Mutating a minibinder against a viral SF3 helicase domain

An exposed strand edge needs backbone hydrogen bonds, while a nonpolar surface needs side chains shaped to cover it. This site on the SF3 helicase domain of the Theiler's murine encephalomyelitis virus genome polyprotein posed both problems to an 84-residue minibinder. All structures and binding outcomes here were predicted by computation, and none was measured.

Target sequence: IPLASLCEKFKNRHDHSVTRPEPVVVVLRGAAGQGKSVTSQIIAQSVSKMAFGRQSVYSMPPDSEYFDGYENQFSVIMDDLGQNPDGEDFTVFCQMVSSTNFLPNMAHLERKGTPFTSSFIVATTNLPKFRPVTVAHYPAVDRRITFDFTVTAGPHCTTSNGMLDI

Starting binder: MIILTYEHGGRRYRFSLEAIRALLGLPPVFDPDREQTLEEKLEALERLEPPEEYESEDQREMLRQYKRAMRDYFRAWFEWKRRQ

This is the structural model for those sequences.
Amino acid sequence: IPLASLCEKFKNRHDHSVTRPEPVVVVLRGAAGQGKSVTSQIIAQSVSKMAFGRQSVYSMPPDSEYFDGYENQFSVIMDDLGQNPDGEDFTVFCQMVSSTNFLPNMAHLERKGTPFTSSFIVATTNLPKFRPVTVAHYPAVDRRITFDFTVTAGPHCTTSNGMLDI
Amino acid sequence: MIILTYEHGGRRYRFSLEAIRALLGLPPVFDPDREQTLEEKLEALERLEPPEEYESEDQREMLRQYKRAMRDYFRAWFEWKRRQ
């Protein structure tokens, strides 16, 4: 369990071999307009407020290879996982959700070497299942997911013309 | 309403977003401008109950798992913070 790994890491940090705890991952699946975006914000903010004492959320920039603006926030939102046609989003996902150290790509030289330290990740996707082309073994992505939700907007969340009404 | 559906161990769980928010907002006492002690956080965590309108056996089991995980997390986090 990721939280148990976190406890072990803190106890062993003086051993010089301590690895970071693997982040907890929530995936929100659903078609456009089903409320994934607002749900991801609510969950990421609420978890960081509850566990960290304040809202601490980094939203990954769309279509960027760089973690611009990353400042070691507690929660990370990764939108549209699985939409990158070359599969690099899955590779980055697996790097984030790992116990080994990860240094995100930073555009500015003074930011290079910044470690990834976030504890909680919310990913959204339109895909019902992940079929990553860059990850040789499909379960590698699936096993990293702690909670895998399907998100749907019910009748009371839509207008008579079908638009989301929150 | 927004519904989150979760399948685990051959079982299907359905939560409204409001139920998830209520669980994540229990207790509402995490004030970013006031540092809480570990004991205060643990006491608040132990007092959590599912909101009455969302109570079920599944919610109680999820809450138990949540409390155990968060207890371990708070202890580890406070220990880490003390050593900074």
């Amino acid at each position: 369990i990721p939280l148990a790994s976190l406890c072990e890491k803190f106890k062993n940090r003086h051993d010089h071999s301590v690895t970071r705890p693997e982040p907890v991952v929530v995936v929100l699946r659903g078609a456009a307009g089903q409320g994934k975006s607002v749900t991801s914000q609510i969950i990421a903010q609420s978890v960081s407020k509850m566990a960290f004492g304040r809202q601490s959320v980094y939203s990954m920039p769309p279509d960027s290879e760089y973690f611009d603006g990353y400042e070691n926030q507690f929660s990370v939102i990764m939108d549209d996982l699985g939409q990158n046609p070359d599969g690099e989003d899955f590779t980055v996902f697996c790097q984030m959700v790992s116990s080994t150290n990860f240094l995100p790509n930073m555009a500015h030289l003074e930011r290079k070497g910044t470690p990834f330290t976030s504890s909680f990740i919310v990913a959204t996707t339109n895909l019902p299942k992940f079929r990553p082309v860059t990850v040789a073994h499909y379960p590698a992505v699936d096993r990293r997911i702690t909670f895998d939700f399907t998100v749907t907007a019910g009748p009371h969340c839509t207008t008579s013309n079908g638009m989301l009404d929150i | 309403m927004i519904i989150l559906t979760y399948e685990h161990g051959g079982r299907r769980y359905r939560f409204s977003l409001e139920a998830i928010r209520a669980l994540l907002g229990l207790p509402p006492v995490f004030d970013p401008d006031r540092e809480q002690t570990l004991e205060e956080k643990l006491e608040a965590l132990e007092r959590l109950e599912p909101p009455e309108e969302y109570e079920s056996e599944d919610q109680r089991e999820m809450l138990r798992q949540y409390k155990r995980a968060m207890r371990d997390y708070f202890r580890a986090w406070f220990e880490w913070k003390r050593r900074q």

At the start, the binder's first strand and N-terminus paired with the backbone of target T150, T152 and G154. Binder L4, Y6 and F15 gathered around target F149, and helix 1 lay along the target helix bearing T39, I42 and I43. A script chose the mutations, applying each set to the best design so far, called the template. Residues below belong to the binder unless identified as the target's.

F30Y+K41R+E46D left predicted affinity about the same, and the template stood. As the pose shifted, loop residue 30 moved from target K49 and M50 to target A51, F52 and G53. In helix 2, residue 41 stayed marginal and residue 46 had no lasting contact. The loop apparently exchanged one resting place for a comparable one.

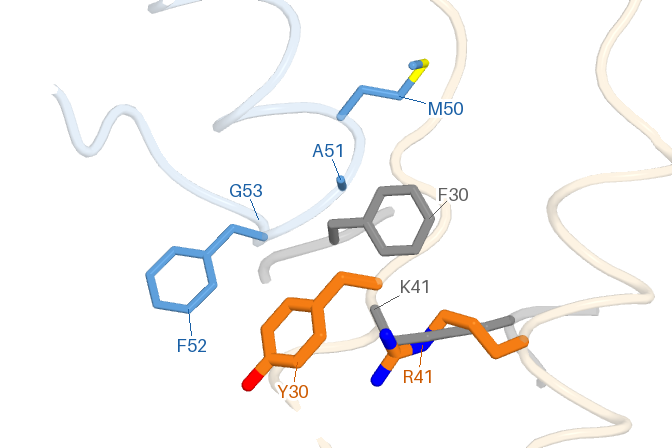
F30Y and K41R beside target M50, A51, F52 and G53, with old side chains gray, new ones orange and target residues blue. The close-ups each come from a single predicted structure, whose polar contacts are dashed; the description keeps to bonds found in a majority of the models.

With I2H+W80V+Q84W, the modelled interface deteriorated sharply. I2 in the first strand had only grazed the target, and W80 and Q84 near the C-terminus had made no stable contact. The variant could not be placed reliably, so the contacts offered no explanation.

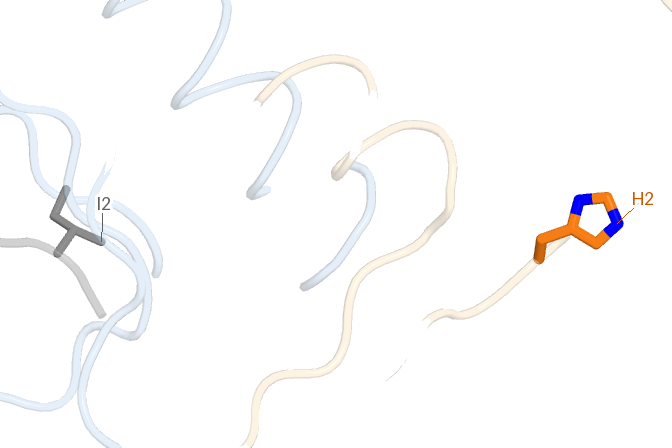
I2H, with no target residue near enough to draw.

A69I, in helix 3, decreased predicted affinity. The alanine had brushed target L3, whereas the isoleucine met target F149 in a different pose. The bulkier, branched side chain may not have fitted the original arrangement.

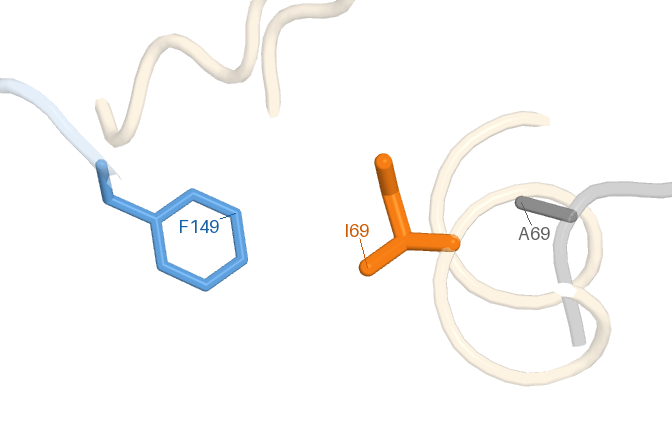
A69I with target F149.

Y73H improved the modelled interface and became the template. The helix 3 tyrosine had scarcely reached target A51 and S119. Histidine settled against target P23 and V24 and hydrogen-bonded to both the backbone and side chain of target S119. The pose shifted, bringing M70 onto target V24 and W77 onto target P21. A smaller ring able to donate and accept hydrogen bonds probably let this helix sit closer.

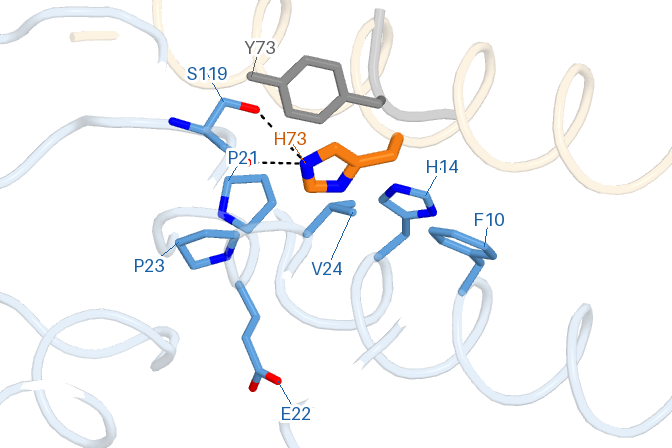
Y73H among target P21, E22, P23, V24 and S119.

I2Y+K41M increased predicted affinity slightly, and both mutations were carried forward. Where isoleucine had made glancing contact, tyrosine lay against target Q34, G35, V38 and A153. Residue 41 lost its packing and hydrogen bond with target M50, but V29 gained a backbone hydrogen bond to that residue in the shifted pose. Neither mutation could be credited separately.

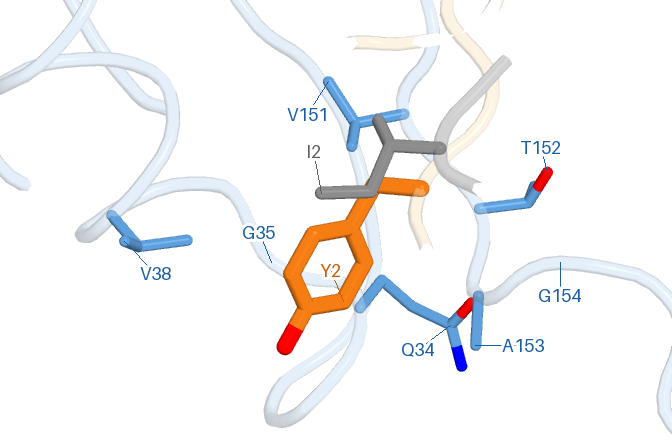
I2Y near target Q34, G35, V38 and A153.

After R21Y, in helix 1, the modelled interface deteriorated. Both side chains rested on target I42, so the ring found no new partner. Although the first strand gained some contacts, Y2 lost target A153, L17 lost target T39 and H73 lost target V24. Flexible arginine may have been easier to accommodate than a rigid ring.

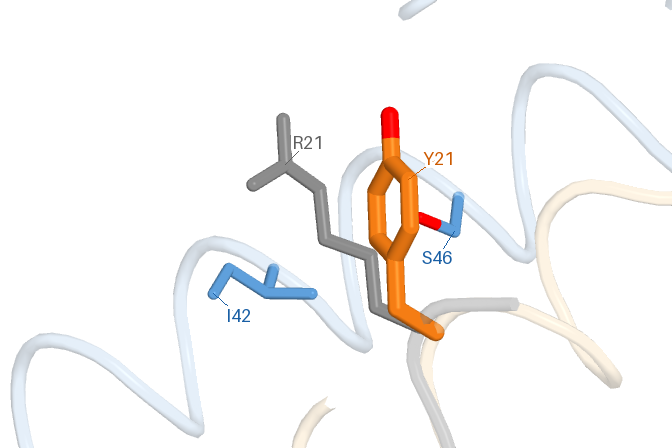
R21Y beside target I42 and S46.

Y2I+E18A+H73Y brought a large decrease in predicted affinity. Residue 2 left its patch around target G35 for target I166, which A18 also skimmed. Tyrosine at 73 kept a hydrogen bond to target S119 but lacked the histidine's contact with target V24 and its bond to the backbone of target E22. The earlier single mutation made this reversal a likely contributor, though three residues had changed.

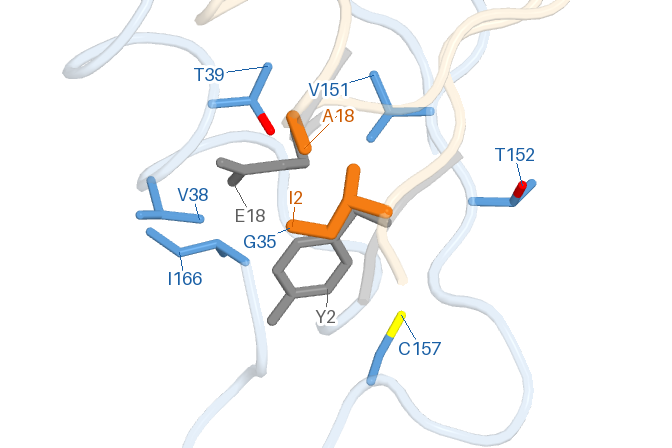
Y2I and E18A with target G35, V38, C157 and I166.

The modelled interface deteriorated with L48F+Y66F+W77F. Loop residue 48 lost its faint contact with target M50. In helix 3, residue 66 moved from target M50 to target F147 and F149, and residue 77 left target P21 for target F52, F74 and S119. The new aromatic contacts came with a shifted pose that cost L17 and L24 some of their packing, perhaps a poor trade.

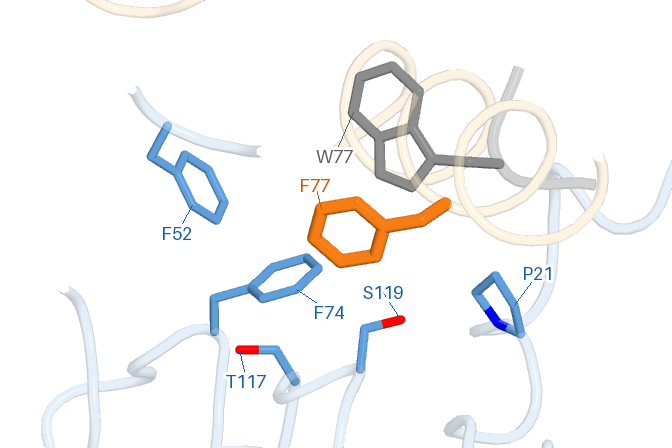
W77F among target P21, F52, F74, T117 and S119.

Y2I+Y6R made little difference to predicted affinity and was not kept. I2 touched the tyrosine's former patch only lightly. In the same strand, R6 still covered target F147 and F149, presumably with its aliphatic stem, and added a hydrogen bond to the backbone of target T146. The mutations may each have been tolerated, or may have offset one another.

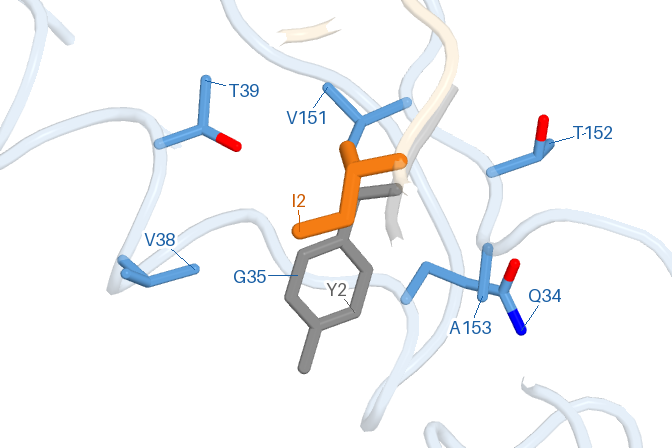
Y2I near target Q34, G35, V38 and A153.

M1N+Y2T+L24F improved the modelled interface slightly, giving a new template. Residue 1 lost its backbone bond to target G154, T2 moved to target C157, and the strand slipped so that T5 replaced I3 opposite target T152. In helix 1, F24 kept the leucine's contacts with target I43 and V47 but not target S46. Phenylalanine plausibly suited that nonpolar pair, but its effect could not be separated from the strand changes.

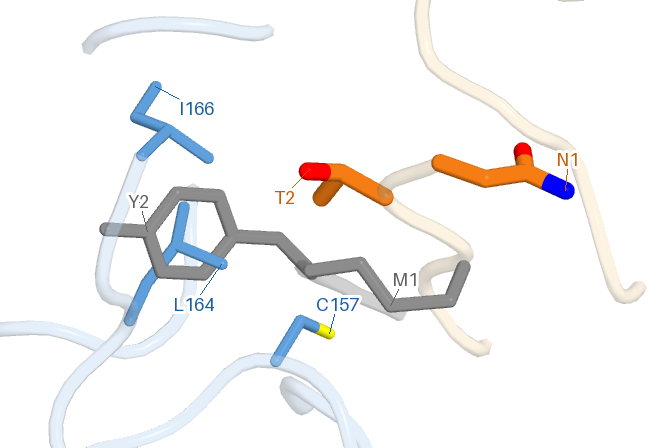
Y2T and M1N with target C157, L164 and I166.

T2I+M62L+Q65N increased predicted affinity and was adopted. I2 lay against target G35, and the earlier strand register returned, with N1 bonded to target G154 and I3 to target T152. In helix 3, L62 reached both target F147 and F149, where methionine had met only the latter, while N65 kept the glutamine's contact with target F147. Restored pairing and fuller coverage of the rings may both have helped.

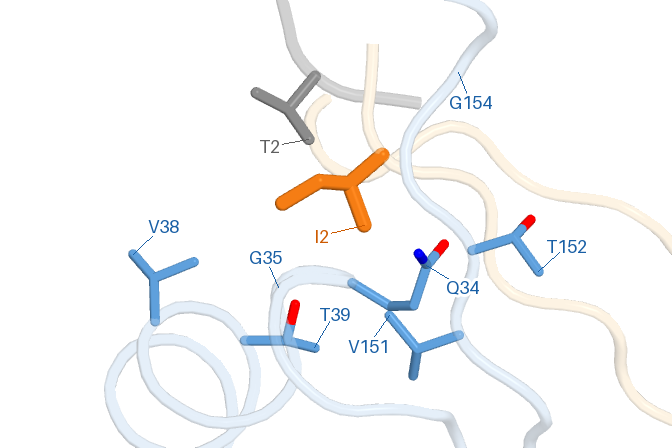
T2I beside target G35, V38, T152 and G154.

With P28M+E35M+Q84Y, all in loops, the modelled interface deteriorated. M28 added target M50 to the proline's contact with target G53, residue 35 lost target I1, and residue 84 moved from target F10 to target V18. Losing proline's rigidity, or leaving nonpolar M35 without a partner, could have outweighed the added packing.

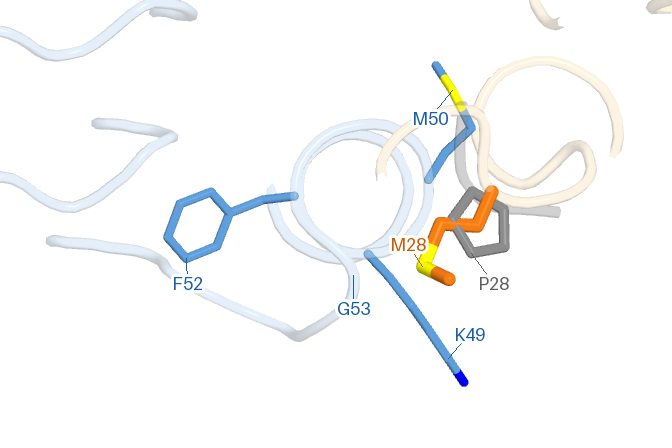
P28M near target K49, M50, F52 and G53.

L17H+F30L+W77Q decreased predicted affinity. H17 held target I42 but lost target T39. L30 gave up the phenylalanine's packing against target A51 and F52, along with a backbone bond to the former. Q77 retained only target P21, whereas tryptophan had also spanned target L3, L6 and C7. Nonpolar coverage shrank in three places, and any of them might have mattered.

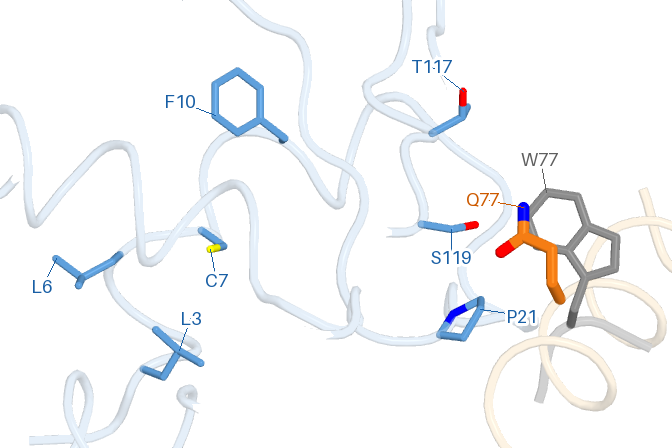
W77Q among target L3, L6, C7 and P21.

For L17Q+L23R, both in helix 1, predicted affinity decreased steeply. Glutamine, like histidine before it, kept target I42 and lost target T39. L23 had grazed target M50, and arginine found no stable partner. The strand also slipped, pairing I3 with target G154 instead of target T152. Polar replacements may have disturbed how the helix supported the strand.

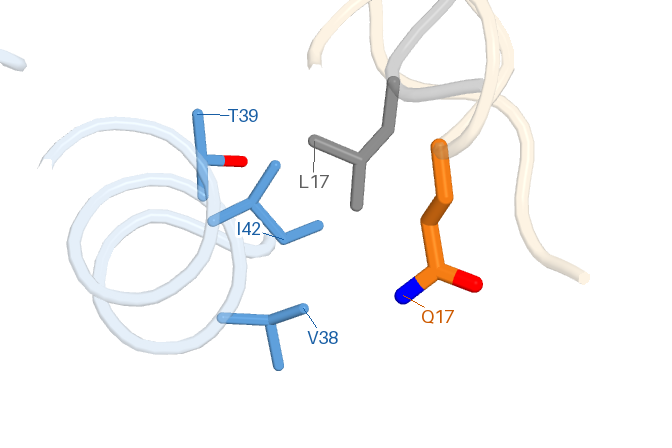
L17Q with target V38, T39 and I42.

N1S+P32D+Y66W probably made the modelled interface deteriorate, and the template was retained. S1 preserved the backbone bond to target G154, and loop residue 32 remained peripheral. W66 kept target V47 and F147 but exchanged target M50 for target F120. In the shifted pose, V29 lost its backbone bond and F24 lost target I43, possibly because the larger ring needed more room.

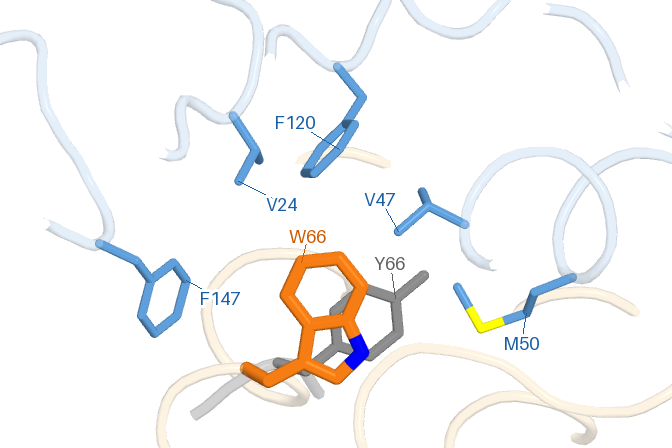
Y66W among target V24, V47, M50, F120 and F147.

Under F24Q+M70I+Q84D, predicted affinity held roughly steady, and the variant was not adopted. Q24 left target I43 and V47 to hydrogen-bond with target S46 and K49. I70 stayed on target V24, while D84 traded packing against target F10 for a salt bridge with target K9. Polar residues that found partners may have compensated for the lost nonpolar contacts.

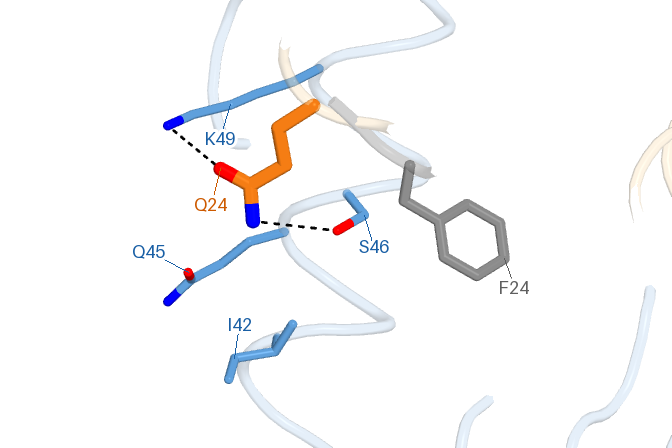
F24Q beside target I42, Q45, S46 and K49.

The best design carried M1N+L24F+K41M+M62L+Q65N+Y73H, with position 2 back at isoleucine. Its interface was modelled with confidence, and its predicted affinity was far above that of the start.

Final binder: NIILTYEHGGRRYRFSLEAIRALFGLPPVFDPDREQTLEEMLEALERLEPPEEYESEDQRELLRNYKRAMRDHFRAWFEWKRRQ

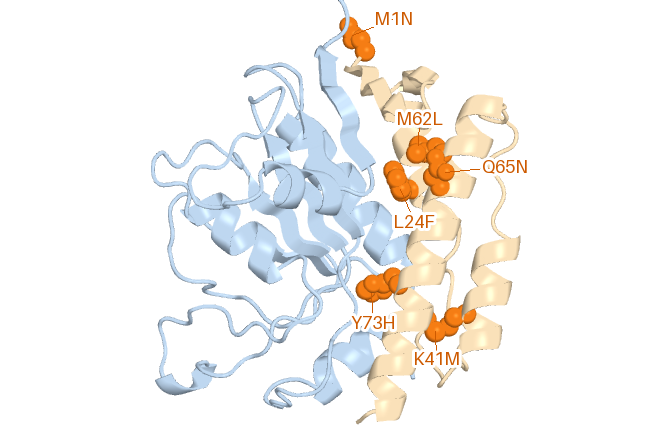
The final complex, with the target pale blue, the binder pale orange and side chains that differ from the start as orange spheres.

Overall, the predictions favored backbone pairing of binder positions 1, 3 and 5 with target G154, T152 and T150, supported by nonpolar packing. L4, Y6, I20, L62 and Y66 covered the patch formed by target F147 and F149, while L17, R21 and F24 lined the target helix. V29 and F30 bonded to the backbone of target M50 and A51, and W77 and W80 spread their broad rings over the target's N-terminal helix and following loop. The clearest single preference was for a compact, hydrogen-bonding histidine at 73, beside target E22 and S119.

The predictions tolerated polar residues at 6 and 24 in variants where they found hydrogen-bond partners. They disfavored isoleucine in place of the small A69 and tyrosine in place of the flexible R21. Less certainly, because the mutations came in groups, they also disfavored polar residues at 17, smaller side chains at 77 and loss of the proline at 28.